Point mutations in a nanobody modelled against a GreA/GreB domain protein

The target was a gammaproteobacterial protein containing the C-terminal domain of the GreA/GreB transcription elongation factors. The site combined several strands with adjoining helices and loops, and presented both hydrophobic and charged side chains. All structures and binding changes described here came from a computational model, and none was observed in an experiment.

Target sequence: MYRKKQLREIDRRIRYLVKRLEVVKAVDKKPADQSRIFFGAWVELEDLDAGGIEVYRLVGADEIDIDRGWISVDSPMAKALLKKQEGDEVIVSRPKGETCFEVSRVSYDPF

Starting nanobody sequence: QVQLVETGGGLVQAGGSLRLSCVASGGTSSIYTMGWFRQAPGKERDFVAGILWVDGSTYYQDSVKGRFTISRDNAKNTVYLQMNSLKPEDTAVYYCKARLKRENRYSPPPTVWGRGTLVTVSS

In silico complex, binder last:
């Protein structure tokens, strides 16, 4: 009875640790499809409404630097960008309306 | 040209509250981020809180989480810093900062600073 319960708990913990290790590996490596926006991407956007260039980097919580545009991959802005590629339009909702961007560059090297 | 004006600083007892305001004028459609920094005597200017302009997401230095709240007034290009449960170590000159959109990917984003407002927290 107790040995079977301990084995199930160990299995649960192993699956959790394996899942965490897979997330860490994905964070440390460039994706296979570097034309699309995933974790770690530098992204250049053209503001199609007001003009101007915005540059973002999608990072984890320990690397957030809003002053540089290094934003959480979980942020609303980052969620709107994920899986997009150069030439795609991205719409971000604000309290005063929407801002439309065009993805003008995606890179996994800085800037 | 974007200009920033801070108000709301002053002297307050520990445990008290203050609300800082930063009004942005001129070319405000070019704003990329806004935030608050502070400089205590003899120290470098440190990040306190910021807003990403496009989606309104907010970010805080760990030492102020739960005590300070950054917000914006959608109608007035104004950013606020509500400071609660103030401590003597919060004593500093508080500066509003804006980063503006770049003209191209190779240019650093332009920066605008306010003149600062003094906050003194007495024990």
């Amino acid at each position: 009875m107790y040995r079977k319960k301990q084995l199930r708990e160990i299995d649960r913990r192993i699956r959790y640790l394996v899942k965490r290790l897979e997330v860490v590996k994905a964070v440390d490596k460039k994706p296979a499809d570097q034309s699309r926006i995933f974790f770690g991407a530098w992204v250049e956007l053209e503001d199609l409404d007001a003009g101007g260039i915005e540059v973002y980097r999608l990072v984890g919580a320990d690397e957030i630097d809003i002053d540089r545009g290094w934003i959480s991959v979980d942020s609303p802005m980052a969620k709107a960008l994920l899986k997009k590629q150069e030439g795609d339009e991205v719409i971000v909702s604000r309290p005063k309306g929407e801002t439309c961007f065009e993805v003008s560059r995606v890179s996994y090297d800085p800037f | 040209q974007v200009q920033l004006v801070e108000t709301g600083g002053g002297l307050v007892q520990a445990g008290g509250s203050l609300r800082l305001s930063c009004v942005a004028s001129g070319g405000t459609s070019s704003i990329y981020t806004m935030g608050w920094f502070r400089q205590a005597p003899g120290k470098e200017r440190d990040f306190v809180a910021g807003i990403l302009w496009v989606d309104g997401s907010t970010y805080y230095q760990d030492s102020v989480k739960g005590r300070f709240t950054i917000s914006r007034d959608n109608a007035k290009n104004t950013v606020y810093l509500q400071m609660n449960s103030l401590k003597p170590e919060d004593t500093a000159v508080y500066y509003c900062k804006a980063r503006l959109k770049r003209e191209n990917r190779y240019s650093p984003p332009p920066t605008v600073w306010g003149r600062g407002t003094l906050v003194t927290v007495s024990s």

Residues were numbered sequentially along each chain, without an antibody numbering scheme. Each round made one mutation in the nanobody and compared the result with the incumbent, the best design up to that point.

Round 1 tested V54Q in CDR2, where the valine lay against the target's Met77, Val92 and Phe101. Predicted affinity was far lower, and the starting design remained the incumbent. The variant could not be placed reliably on the target. A polar amide was probably ill suited to these hydrophobic neighbors, which offered little to replace its hydrogen bonds with water.

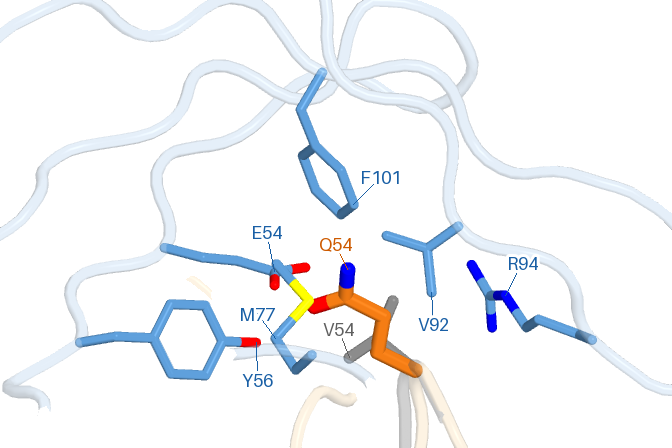
V54Q laid onto the earlier design's pose near target Met77, Val92 and Phe101, with the old side chain in gray, the new one in orange and target residues in blue. Throughout, dashed lines are the polar contacts of just the one model drawn; the description keeps to bonds found in a majority of the models.

Round 2 introduced R105Y in CDR3. The nanobody's arginine formed a salt bridge with target Glu44 and also lay against the target's own Arg105, despite their like charges. The mutation was strongly disfavored by the calculation and was dropped. No dependable pose emerged, which suggested that the ion pair with Glu44 was worth more than relief from the neighboring positive charge.

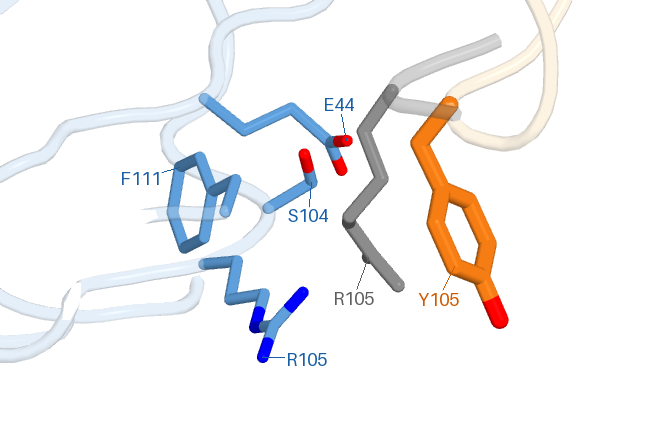
R105Y with target Glu44, Arg105 and Phe111.

In round 3, D55E lengthened a CDR2 aspartate that touched target Pro76 and Met77 and hydrogen-bonded to the Met77 backbone. The variant scored below the incumbent and was not kept. Glutamate preserved those contacts and reached target Val92, while elsewhere a few contacts formed and the salt bridge from nanobody Arg99 to target Asp67 disappeared. The longer side chain may have held the same hydrogen bond only by shifting the fit.

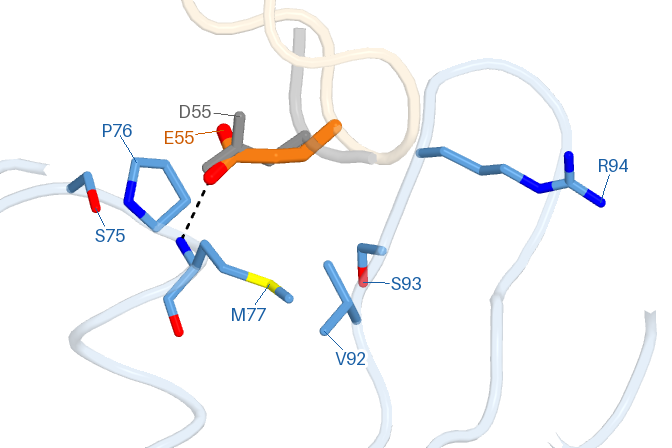
D55E with target Pro76, Met77 and Val92.

Round 4 made L52Y at a CDR2 leucine in contact with target Tyr56 and Met77. The modelled interaction became much weaker, and leucine was retained. Although the variant gave no trustworthy complex to inspect, a rigid phenol ring was plausibly too large for the space.

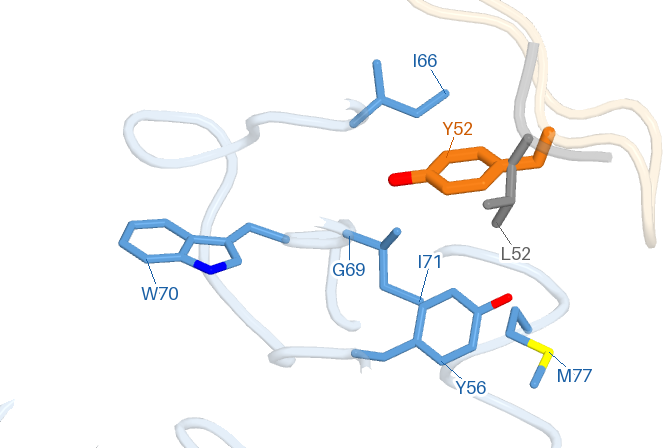
L52Y laid onto the earlier design's pose, with target Tyr56, Ile71 and Met77.

W53A, in round 5, removed a CDR2 tryptophan that only grazed target Arg94. Predicted affinity was essentially unchanged, and the incumbent stood. The backbones of nanobody Ala53 and Val54 now hydrogen-bonded to Arg94, while nanobody Tyr32 lost its hydrogen bond to the target Val55 backbone. The large indole ring apparently contributed little that these adjustments could not replace.

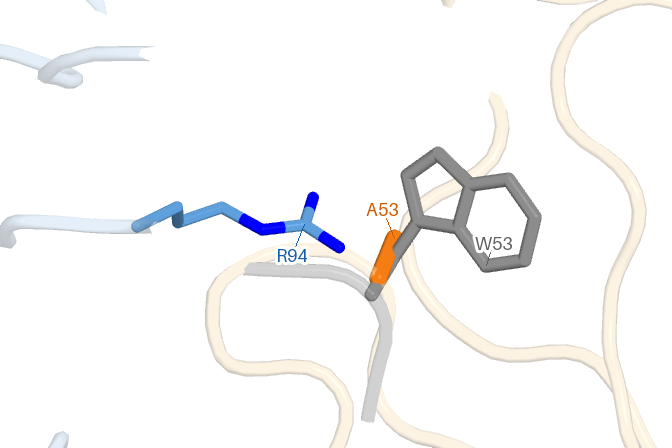
W53A with target Arg94.

Round 6 returned to the leucine beside target Tyr56 and Met77 with L52D. This variant scored far below the incumbent and was discarded. Its placement was uncertain, but the likely cost was putting a short, charged side chain where a hydrocarbon had covered a largely nonpolar surface.

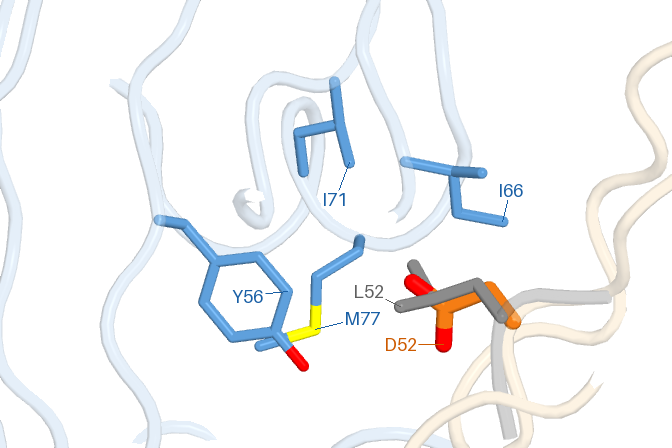
L52D laid onto the earlier design's pose, with target Tyr56 and Met77.

Round 7 examined R102T in CDR3. The arginine touched target Val55, and its backbone hydrogen-bonded to that of target Ile53. The calculation showed no clear preference, so arginine stayed. Threonine kept the backbone bond and rested against Ile53. Among other shifts, nanobody Arg99 exchanged its salt bridge with target Asp67 for a hydrogen bond to the target Arg68 backbone. Main-chain pairing needs no particular charge, which may explain the tolerance at position 102.

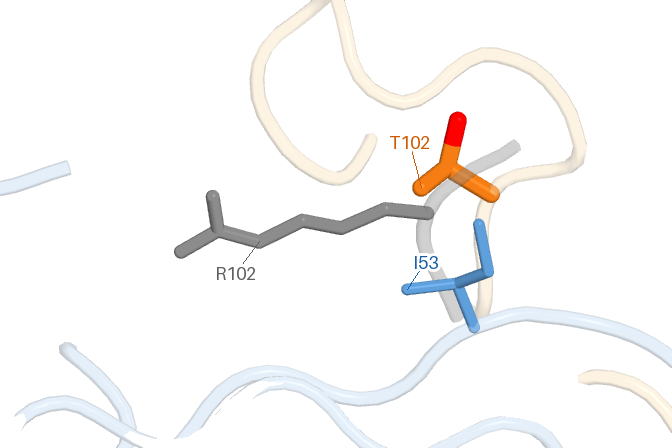
R102T with target Ile53, the old binder laid onto the new pose.

In round 8, D55S replaced the aspartate that met target Pro76 and bonded to the Met77 backbone. Predicted affinity was much lower, and the mutation was set aside. The model found no convincing pose. A carboxylate is well suited to accepting hydrogen bonds from backbone amides at the start of a helix, and the shorter, neutral serine probably could not fill that role at Met77.

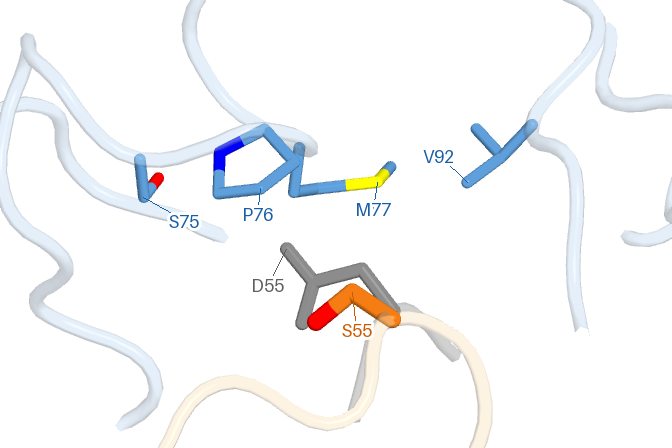
D55S laid onto the earlier design's pose, with target Ser75, Pro76 and Met77.

Round 9 applied G50E to a CDR2 glycine that made only marginal contact with target Ile66. The calculation strongly disfavored it, leaving the incumbent in place. No reliable arrangement of the two proteins was obtained. Glycine may have been leaving room for Ile66, in which case glutamate would have added both bulk and charge beside a hydrophobic group.

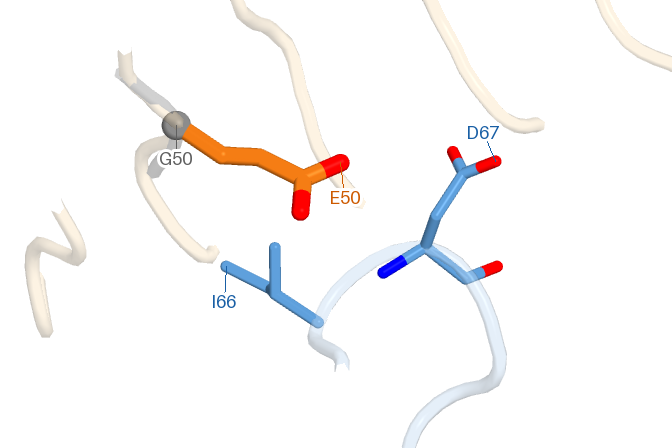
G50E laid onto the earlier design's pose, with target Ile66 and Asp67.

Round 10 tried D55Y, again at the aspartate bonded to the target Met77 backbone next to Pro76. The modelled interaction was far weaker, and aspartate was kept. With no credible pose, the reason had to be inferred from the series. Glutamate had cost less than either serine or tyrosine, suggesting that the carboxylate mattered most and that its reach mattered as well.

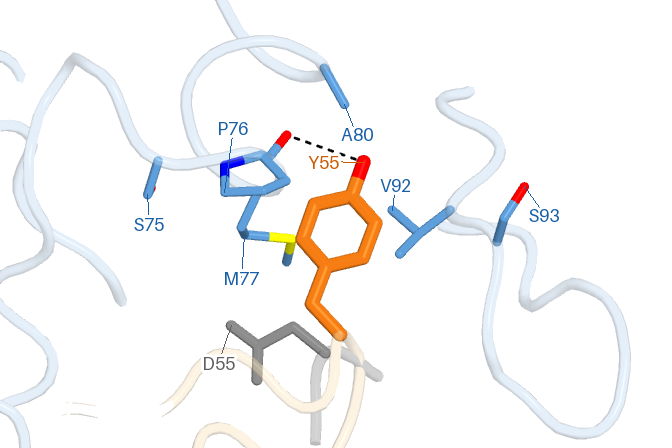
D55Y with target Pro76, Met77 and Val92.

R99Q, in round 11, altered a CDR3 arginine that lay against target Asp67 and formed a salt bridge with it. Predicted affinity was higher, and the variant became the incumbent. Glutamine still touched Asp67 and hydrogen-bonded to its backbone. Nanobody Lys97 already paired with that aspartate, so a second long, positive side chain may have been redundant and costly to accommodate.

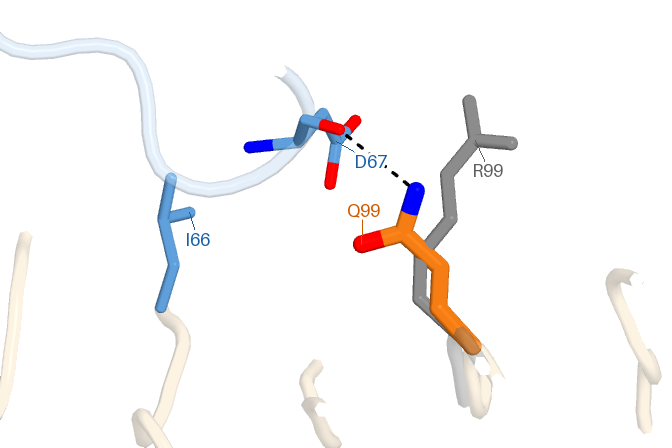
R99Q with target Ile66 and Asp67.

Round 12 added L52Q to the R99Q design, in which the leucine's contact was with target Tyr56. The variant scored well below the incumbent, by a large margin, and was not carried forward. It could not be positioned with confidence. Glutamine is near leucine in size, so the three substitutions at this position together pointed to a need for both nonpolar character and moderate bulk.

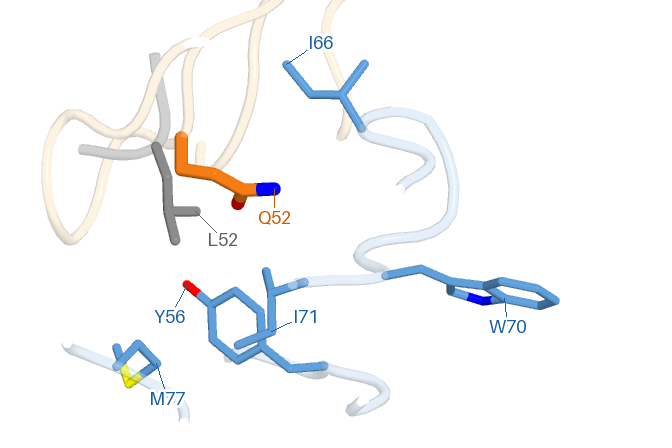
L52Q with target Tyr56, Ile71 and Met77.

In round 13, Y59E replaced a CDR2 tyrosine that covered target Ile64 and Ile66. The modelled interaction weakened sharply, so tyrosine remained. The pose was left unresolved. A broad aromatic face suits two isoleucines, whereas glutamate presumably gave up that packing and brought negative charge toward an already acidic stretch of the target.

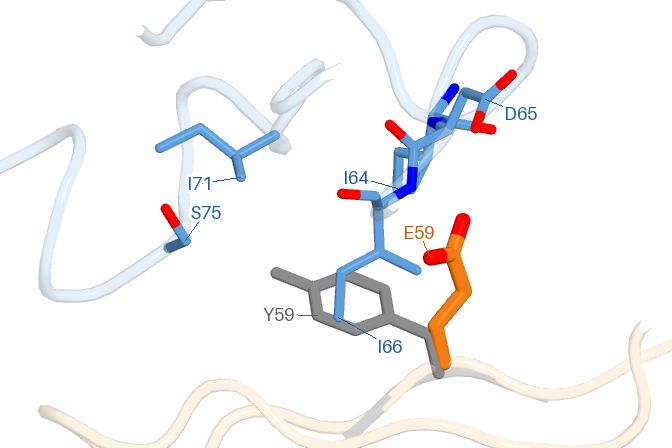
Y59E laid onto the earlier design's pose, with target Ile64, Asp65 and Ile66.

Round 14 tested R102L. In the incumbent, this arginine touched target Ile53 and Val55 and kept its backbone bond to Ile53. The mutation was disfavored by the calculation and was dropped. Leucine retained the bond and the Ile53 contact but no longer reached Val55. Threonine had also lacked the Val55 contact, without a penalty in the earlier background, so the contacts did not explain the difference.

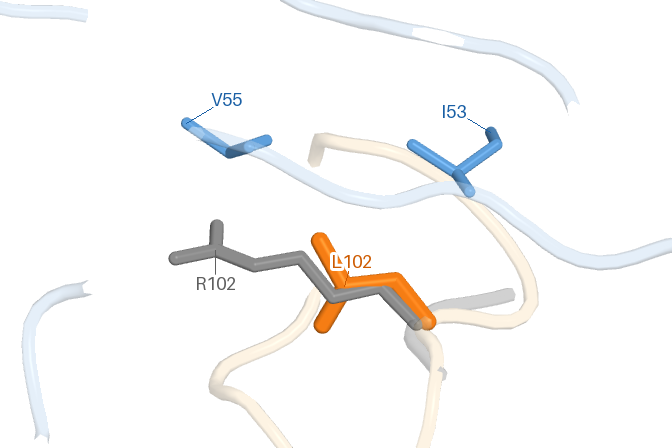
R102L with target Ile53 and Val55.

Round 15 introduced Y32F in CDR1, where the tyrosine lay against target Glu54 and Tyr56 and hydrogen-bonded to the Val55 backbone. The variant scored above the incumbent and replaced it, giving R99Q+Y32F. Phenylalanine lost the hydrogen bond, kept both ring contacts and added one with target Gly69, while framework Phe47 of the nanobody lost contact with target Ile66. The hydroxyl's bond may not have repaid the cost of removing it from water, and the ring perhaps settled better without it.

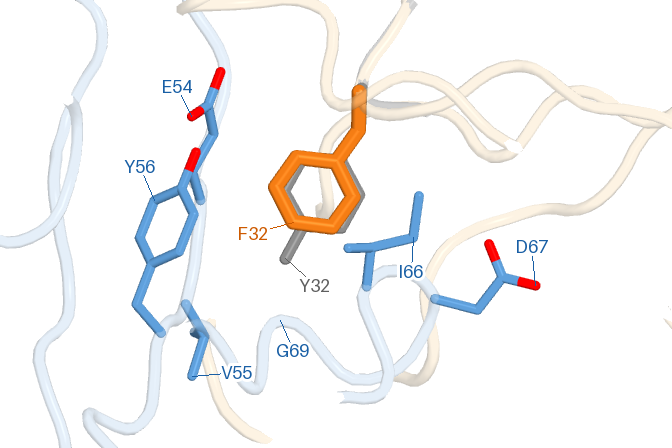
Y32F with target Glu54, Val55, Tyr56 and Gly69.

V54K, in round 16, changed the valine seated against target Met77, Val92 and Phe101. Predicted affinity fell steeply, and the incumbent was unchanged. As with glutamine, no dependable complex resulted. Both replacements were longer and more polar than valine, consistent with a hydrophobic patch that preferred a compact, nonpolar partner.

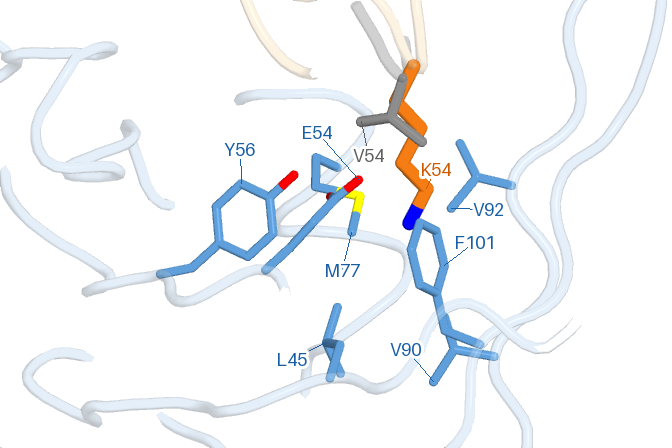
V54K laid onto the earlier design's pose, with target Met77, Val92 and Phe101.

Round 17 made G56P at a CDR2 glycine that only brushed target Arg94. The modelled interaction was weaker, and glycine was retained. Proline made no persistent contact with the target, although nanobody Phe47 regained its contact with target Ile66. The contacts offered no clear cause, but proline's restricted backbone may have strained the loop carrying the nanobody's Val54 and Asp55.

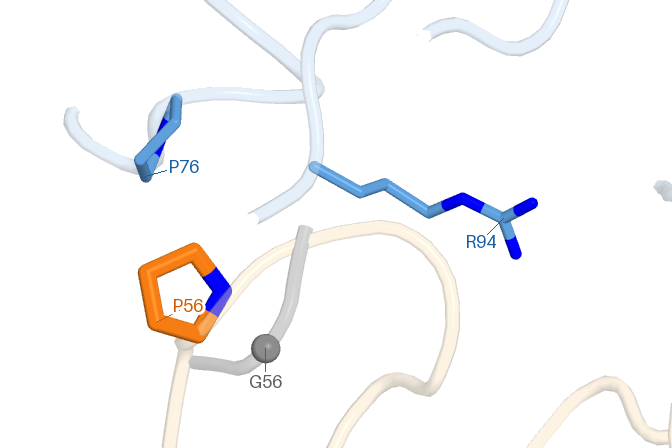
G56P with target Pro76 and Arg94.

In round 18, G50R placed an arginine at the glycine lying just within reach of target Ile66. The variant scored far below the incumbent and was discarded. It too lacked a reliable pose. Large side chains of either charge had now fared similarly here, which suggested crowding or burial of charge beside Ile66, regardless of sign.

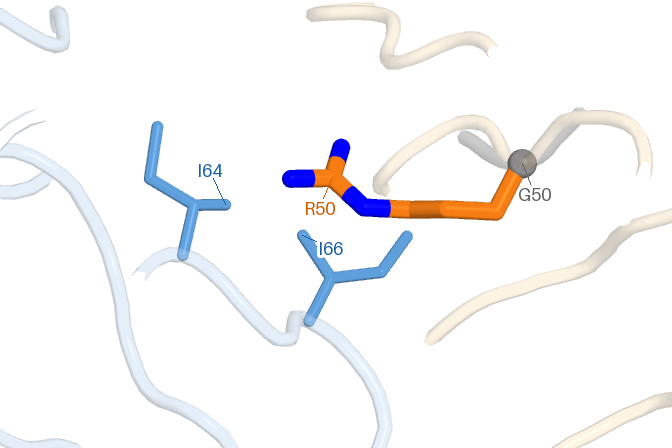
G50R laid onto the earlier design's pose, with target Ile64 and Ile66.

Round 19 tested Q99G, removing the CDR3 side chain that rested against target Asp67. Predicted affinity was about the same, and glutamine stayed. Glycine had no lasting target contact, and nanobody Leu52 lost its contact with target Met77. Because glutamine was dispensable, the gain in round 11 probably came more from removing arginine than from any bond that glutamine made.

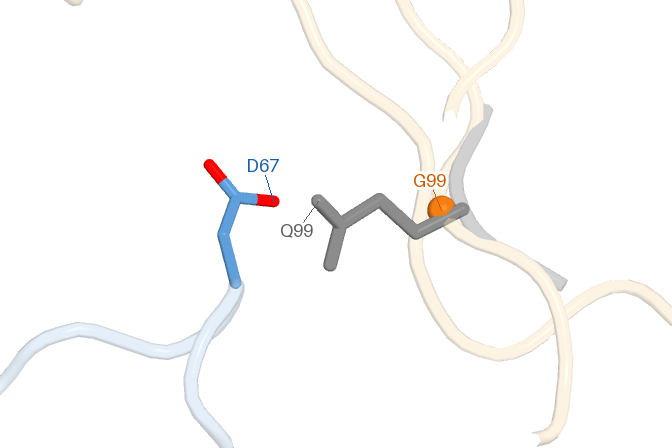
Q99G with target Asp67.

The best design overall was R99Q+Y32F. Its predicted affinity was far higher than that of the starting nanobody, and its interface was modelled with confidence.

Final nanobody sequence: QVQLVETGGGLVQAGGSLRLSCVASGGTSSIFTMGWFRQAPGKERDFVAGILWVDGSTYYQDSVKGRFTISRDNAKNTVYLQMNSLKPEDTAVYYCKAQLKRENRYSPPPTVWGRGTLVTVSS

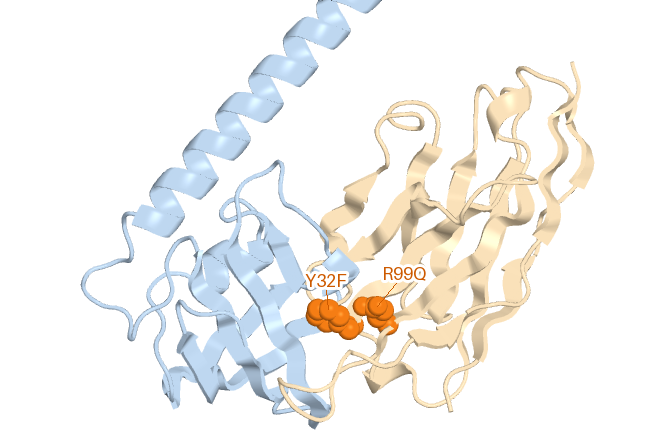
The whole final complex, with the target in pale blue, the nanobody in pale orange and the side chains changed by R99Q+Y32F as orange spheres.

Taken together, the predictions favored a binder that covered the target's hydrophobic patches with closely fitting side chains. CDR2 supplied most of these: a compact valine at position 54 against target Met77, Val92 and Phe101, a leucine at 52 against Tyr56 and Met77, and an aromatic ring at 59 over Ile64 and Ile66. In CDR1, phenylalanine was preferred to tyrosine at 32, against target Glu54, Tyr56 and Gly69. The polar contacts with the strongest support were nanobody Asp55 to the target Met77 backbone and nanobody Arg105 to target Glu44. Salt bridges from nanobody Lys97 to target Asp67 and from Lys101 to target Asp47 were also present, as was backbone pairing between position 102 and target Ile53, but none was removed by a mutation to test its worth.

The calculations argued against polar or charged replacements at nanobody positions 52, 54 and 59, extra bulk at 52, large charged residues at 50, proline at 56, and losing or lengthening the carboxylate side chain at 55. Position 53 tolerated alanine, and 102 tolerated threonine but not leucine. At 99, a neutral residue was favored over a second positive partner for target Asp67. For this target, the model rewarded well-fitted nonpolar packing and a few precisely placed charges more than the largest possible set of polar contacts.